Nanobody variants against the iron transporter FeoA

A glutamine, able both to donate and to accept hydrogen bonds, projects from a helix of the iron transporter FeoA from Nostocales. That helix and a nearby strand frame the site considered here. All structures and outcomes are computed rather than measured, so real binding may differ.

Target sequence: MFEPFSVSGCSLSLLQPGEQGIIAFYQTQDQKILDQIHSAGIKIGTCITLEQRLPVLQIKVAGESLSLSQKVAQTIYVRIVDN

Starting nanobody: QVQLVESGGGLVQAGGSLRLSCAASGLTSSIGREAWFRRAPGKEREFVAAIYSSGDIAYYADSVKGRFTISRDHAKNTVSLQMNSLRPEDTAVYYCAASLSSSSSDRNSKGKPDYWGQGTRVTVSA

The predicted pose of the binder on its target:
Amino acid sequence: MFEPFSVSGCSLSLLQPGEQGIIAFYQTQDQKILDQIHSAGIKIGTCITLEQRLPVLQIKVAGESLSLSQKVAQTIYVRIVDN
Amino acid sequence: QVQLVESGGGLVQAGGSLRLSCAASGLTSSIGREAWFRRAPGKEREFVAAIYSSGDIAYYADSVKGRFTISRDHAKNTVSLQMNSLRPEDTAVYYCAASLSSSSSDRNSKGKPDYWGQGTRVTVSA
């Protein structure tokens, strides 16, 4: 859940399986985490689909499924697409 | 200036398990991503799994998801592919591959790796 005053977006980990989001921002300044995210093809404006939350978080990006550690997943915020 | 050596291939019964390893040497600090590809008889080389150098992000082809696990041992500079619930269609030569962190090759999964190993044969019999 996000506040109307803040930037529109929710944590990637709050999506339900099958939901889509557009990467909006990262909640970290750790350059090592940011470098990994960008190297994996996750960029601001990238469309992703959440595939599963357990036992590991998986998203689909550009036709590929990515498994993300909790550390990395917690840093990624999305704007929900598809009403 | 990166050398990749696969090991762990062999013959295994359907339903069995096998663990492949890839040892990297040379300018290994420049590696950003390591991957496994495979080539089955009569087919093109296809992506199997990849892991980023930190070990925090991994991804898999749909055909192996849930059965294969890629992992990284930072101390030994090795990447392993644990293959469970093997099927005859998993029979292939498996190649270890590496992409440099400075490379502009496809950063997701479809890119052309910068270095390849020689391959290790896996045969899954009924």

Numbering is sequential along each chain, not by an antibody scheme. The starting binder, initially the current lead, lays its CDR2 between target Gln36 and the strand carrying target Ser67. Mutated residues always belong to the binder, and their contact partners to the target.

1. The mutation p.Ala58Tyr enlarges a CDR2 residue whose backbone hydrogen-bonds to that of target Ser67. The variant ranks far higher and becomes the current lead. Tyr58 keeps the bond and rests its ring on Ser67, probably burying more surface. Binder Asp56 and Ile57 gain hydrogen bonds to target Gln36, while binder Tyr52 loses one to target Ser39.

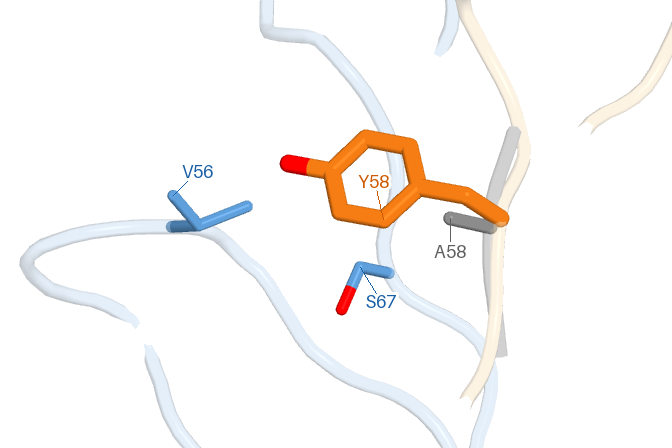
Close-up of p.Ala58Tyr, with the old side chain gray, the new one orange, and target Val56 and Ser67 blue. In every panel, a dashed line is a polar contact in that particular model; a bond that most other predictions lack is treated as absent in the text.

2. In p.Asp56Thr, the outgoing CDR2 aspartate hydrogen-bonds to target Gln36 and Ser69, touches Val72 and forms a salt bridge with Lys71. Predicted affinity falls sharply. Threonine retains the packing and the backbone bond to Ser69, but loses the other polar contacts, suggesting that the carboxylate matters.

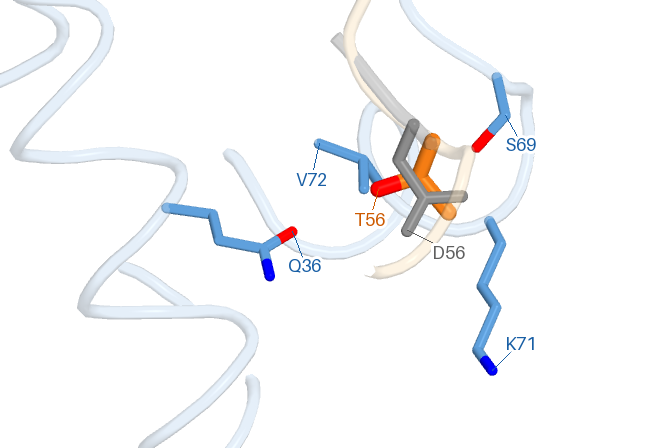
The p.Asp56Thr mutation beside target Gln36, Ser69, Lys71 and Val72.

3. Together, p.Gly55Gln and p.Ile57Gln alter CDR2 residues whose backbones bond to target Gln36; Ile57 also nestles among Ile37, Ala40, Leu66, Leu68 and Val72. The pair ranks far lower. No reliable pose emerges, though crowding at 55 or a polar amide in the hydrophobic patch could be responsible.

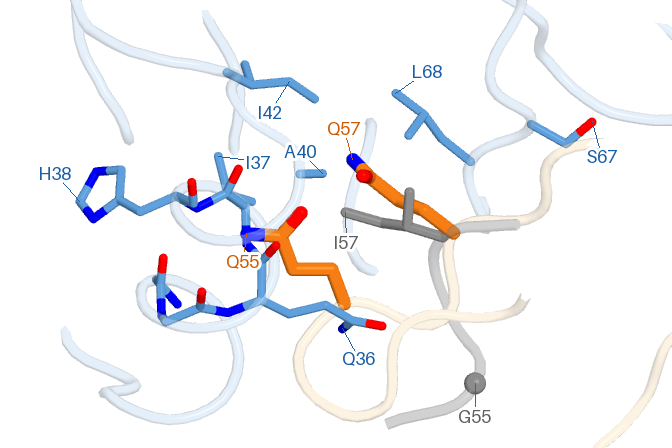
Both p.Gly55Gln and p.Ile57Gln, overlaid on the earlier pose near target Gln36, Ile37 and Leu68.

4. This variant combines p.Ile57Ser, at that hydrophobic patch, with p.Arg107Trp, where CDR3 touches target Ala40 and Gly41. It underperforms badly in silico and cannot be placed with confidence. Lost nonpolar packing and a bulky indole are both plausible causes.

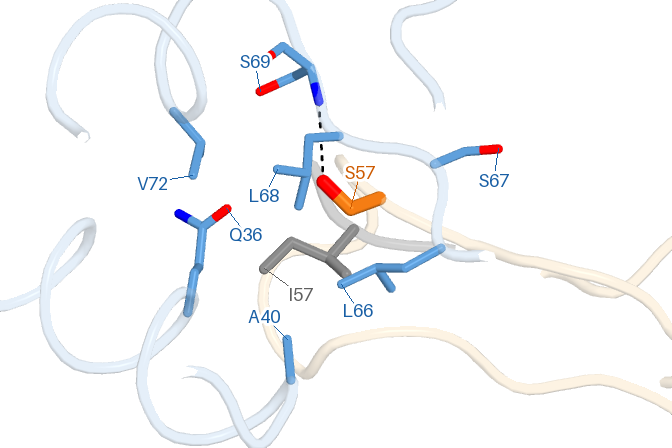
Position 57 in p.Ile57Ser, with target Ala40, Leu66, Leu68 and Val72.

5. Here p.Asp56Glu lengthens the acid facing target Lys71, and p.Tyr58Thr removes the ring lying on Ser67. These mutations are expected to reduce affinity greatly. The geometry is uncertain, but conserving the negative charge is evidently insufficient in this combination.

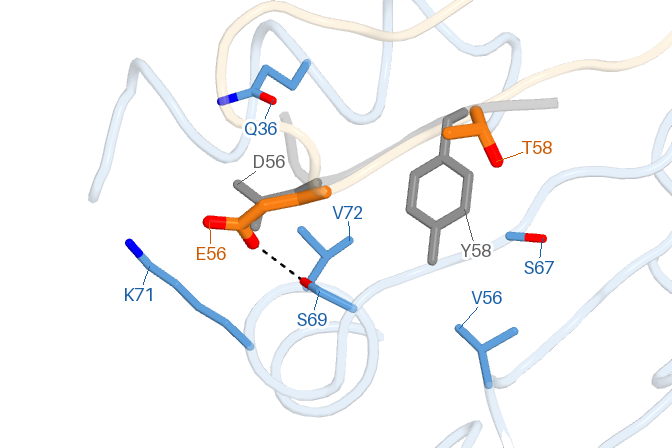
Target Ser67, Ser69 and Lys71 around p.Asp56Glu and p.Tyr58Thr.

6. The same partners of target Lys71 and Ser67 change in p.Asp56Arg with p.Tyr58Ala. The result ranks far below the current lead, without a dependable pose. Arginine may repel the lysine, while alanine gives up the ring favored in variant 1.

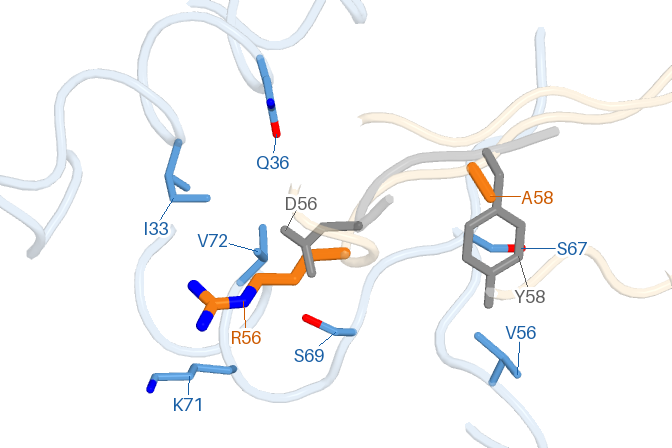
Target Ser67, Ser69 and Lys71 around p.Asp56Arg and p.Tyr58Ala.

7. On its own, p.Gly55Tyr adds a side chain where the backbone bonds to target Gln36. Modelled affinity drops steeply, and the contacts are unresolved. The CDR2 turn may need glycine's small size or its unusual backbone freedom.

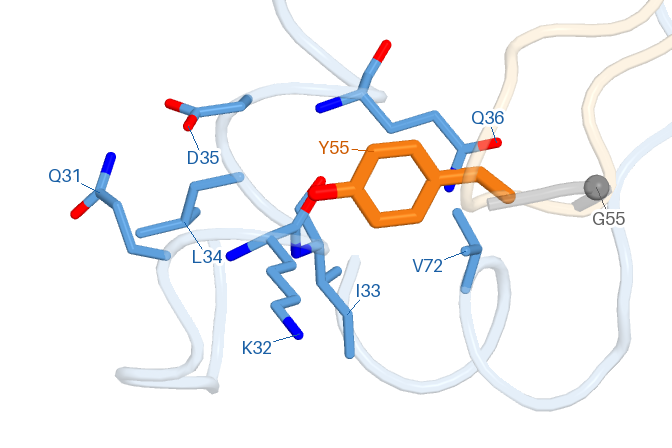
The p.Gly55Tyr variant laid onto the earlier pose near target Lys32, Ile33 and Gln36.

8. With p.Tyr52Phe, a CDR2 ring against target Gln36, Ser39 and Ala40 sheds its hydroxyl, while p.Ser104Leu changes a CDR3 residue lacking steady contacts. This variant ranks higher and becomes the current lead. Phe52 packs as before and Leu104 only grazes Ser39, so the contacts do not clearly explain the gain.

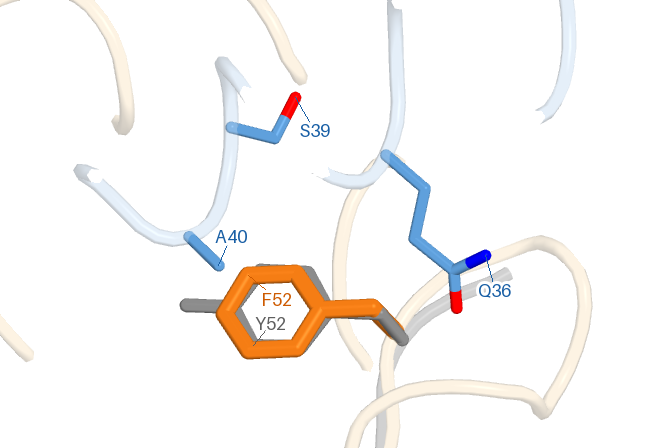
The p.Tyr52Phe mutation beside target Gln36, Ser39 and Ala40.

9. Next, p.Asp56Met replaces the acid linking target Gln36, Ser69 and Lys71 with a flexible, nonpolar chain. It ranks far lower. Methionine touches Ile33, Ser69, Lys71 and Val72 and keeps the backbone bond to Ser69, but wider packing apparently cannot replace the salt bridge and side-chain hydrogen bonds.

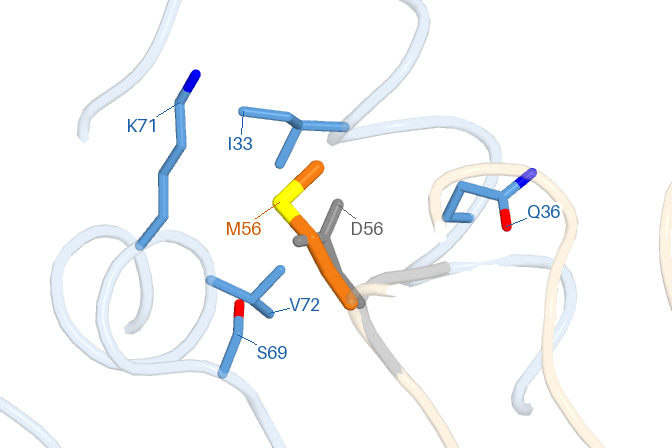
Target Ile33, Ser69, Lys71 and Val72 around p.Asp56Met.

10. The reversal p.Phe52Tyr, beside target Ser39 and Ala40, accompanies p.Tyr58Asp, at the ring covering Ser67. Computed affinity is much weaker, and no trustworthy pose results. Losing the ring at 58 is a plausible cause, although this pair does not isolate it.

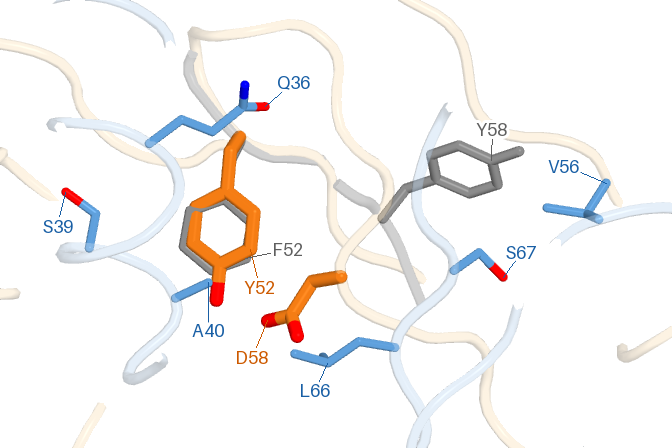
Both p.Phe52Tyr and p.Tyr58Asp, superimposed on the earlier pose near target Ser39 and Ser67.

11. Alone, p.Tyr58Thr puts a small, branched side chain in place of the ring on target Ser67. It underperforms by a wide margin in silico. The backbone bond survives, but the packing disappears, and binder Ile57 loses touch with target Ile37. Backbone pairing seems to need the ring's support.

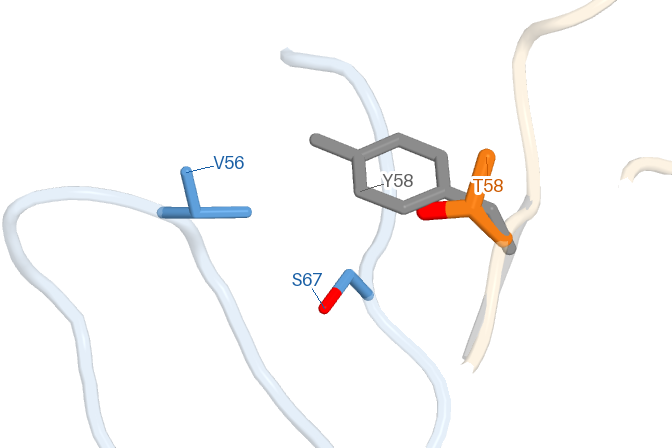
The p.Tyr58Thr mutation beside target Val56 and Ser67.

12. In CDR2, p.Ser53Gly trims a residue that brushes target Gln36, and p.Tyr58Glu exchanges the ring on Ser67 for an acid. The variant ranks far lower, with its placement uncertain. A looser loop or lost aromatic packing could contribute.

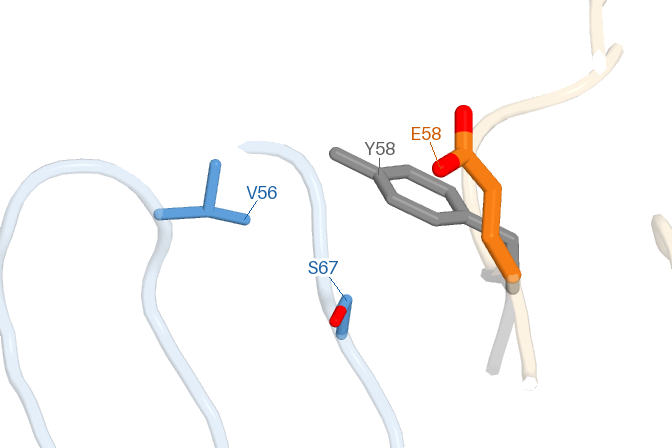
Position 58 in p.Tyr58Glu, with target Val56 and Ser67.

13. The mutation p.Asp56Asn neutralizes the partner of target Lys71, while p.Tyr59Phe alters the CDR2 ring resting on Leu66. A large loss of affinity is predicted. Phe59 still meets Leu66, and Asn56 still bonds to Ser69 but no longer to Gln36 or Lys71. The missing charge is the likelier cause, though the mutations are not separated.

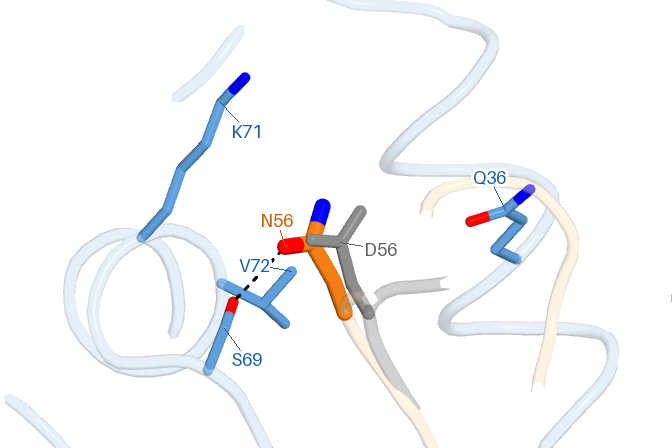
Target Gln36, Ser69, Lys71 and Val72 around p.Asp56Asn.

14. Both p.Ser54His and p.Asp56Ser replace CDR2 side chains that hydrogen-bond to target Gln36, the aspartate also pairing with Lys71. The combination falls far behind the current lead and yields no clear pose. Losing the carboxylate fits earlier results, and histidine's bulk may add to the cost.

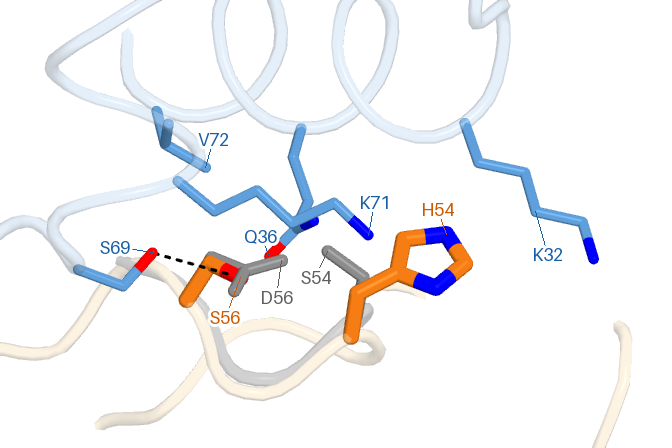
Both p.Ser54His and p.Asp56Ser, with target Gln36, Ser69 and Lys71.

15. Here p.Ile57Gln and p.Tyr59Thr introduce polar side chains where isoleucine fills the target's hydrophobic patch and tyrosine covers Leu66. They are expected to reduce affinity substantially. New contacts cannot be assigned, but both residues probably cover this nonpolar surface less well.

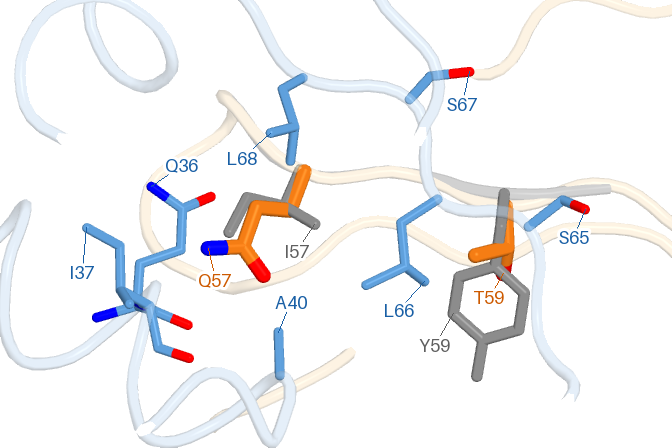
An overlay of p.Ile57Gln and p.Tyr59Thr on the earlier pose, with target Ile37, Leu66 and Leu68.

16. In p.Phe52Gln, an amide replaces the ring against target Gln36, Ser39 and Ala40. The variant ranks far lower. Glutamine merely skims those residues, and binder Ile57 loses contact with target Ile37, suggesting that a ring helps seat CDR2 on the helix.

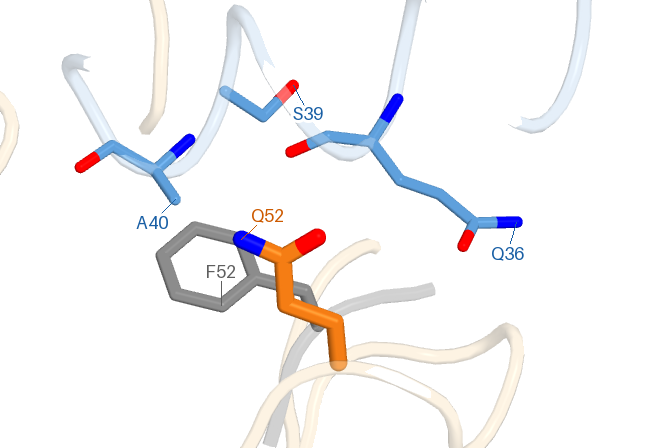
The p.Phe52Gln mutation beside target Gln36, Ser39 and Ala40.

17. Now p.Tyr58Phe removes the hydroxyl from the ring on target Ser67, and p.Ser105Thr changes a CDR3 residue with no lasting contact. The pair outperforms the current lead in silico and replaces it. Phe58 keeps its contacts and also reaches target Val56, while Thr105 brushes Ser39. Binder Ser53 and Ser54 gain hydrogen bonds to target Gln36, although binder Ile57 leaves target Val72. A less polar ring may suit the valine, but neither mutation can claim sole credit.

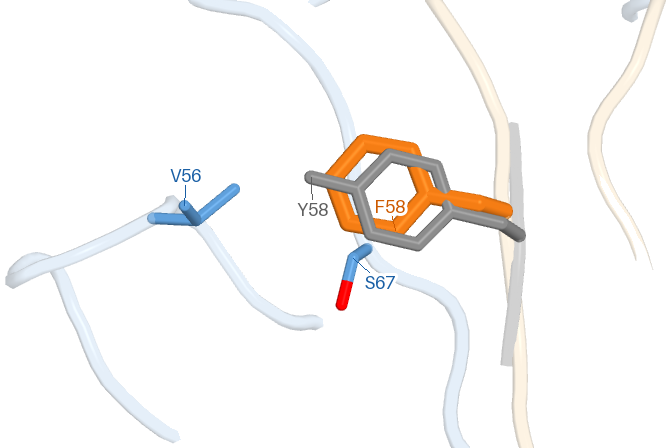
Target Val56 and Ser67 around p.Tyr58Phe.

18. By itself, p.Phe52Tyr restores the hydroxyl to the ring on target Gln36, Ser39 and Ala40. It is expected to enhance affinity and is carried forward. Tyr52 hydrogen-bonds to Ser39 and the Ala40 backbone, and binder Arg33 and Asn108 also bond to Ser39. This network apparently outweighs the loss of binder Ser54's backbone bond to Gln36 and Ile57's packing against Ala40. It also cautions against crediting phenylalanine for variant 8.

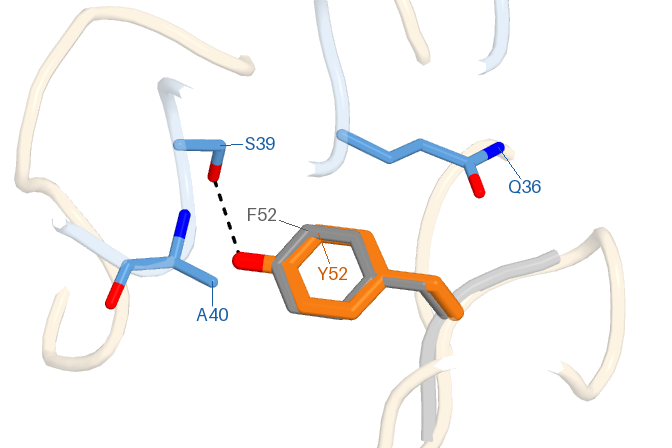
Position 52 in p.Phe52Tyr, with target Gln36, Ser39 and Ala40.

19. In CDR1, p.Arg33Asn shortens a side chain that hydrogen-bonds to target Ser39. The variant ranks far lower. Asn33 makes no stable contact, and CDR3 loses hydrogen bonds from Arg107 to target His38 and from Asn108 and Ser109 to target Ser39. Arginine's reach may help organize this region.

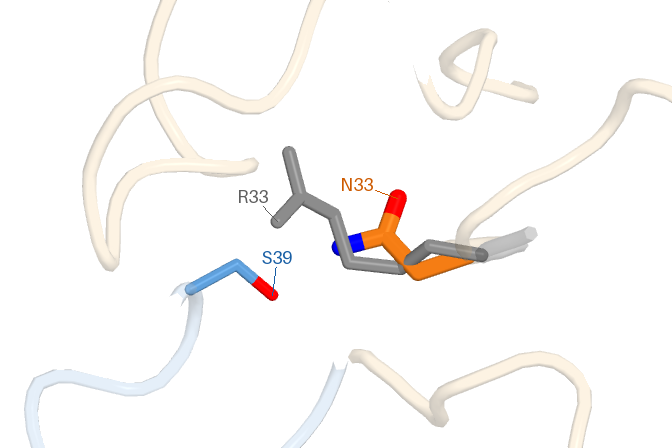
The p.Arg33Asn mutation beside target Ser39.

The best design overall is variant 18, which ranks far above the start and has a confidently predicted interface. Its net mutations are p.Ala58Phe, p.Ser104Leu and p.Ser105Thr.

Final sequence: QVQLVESGGGLVQAGGSLRLSCAASGLTSSIGREAWFRRAPGKEREFVAAIYSSGDIFYYADSVKGRFTISRDHAKNTVSLQMNSLRPEDTAVYYCAASLSSSLTDRNSKGKPDYWGQGTRVTVSA

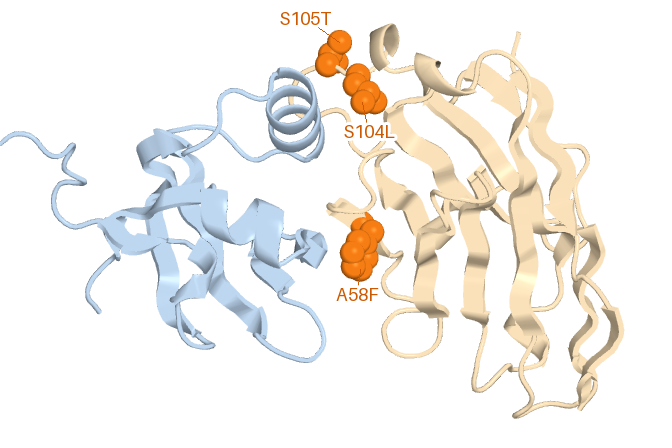
The final complex, with the target pale blue, the binder pale orange and side chains that differ from the start as orange spheres.

The predictions favor a binder whose CDR2 pairs its backbone with target Ser67 and Ser69. That loop does best with aspartate at 56 facing target Lys71, an aromatic ring at 58 over target Val56 and Ser67, and glycine at 55. Binder Ile57 and Tyr59 cover the nonpolar surface around target Ile37, Leu66 and Leu68, though neither is tested alone.

Along the helix, the favored design offers Ser53 and Ser54 to target Gln36, and surrounds target Ser39 with hydrogen bonds from Tyr52, Arg33 and CDR3. The predictions argue against removing the charge at binder position 56, adding bulk at 55, losing the rings at 52 or 58, shortening Arg33 and, less directly, making 57 polar.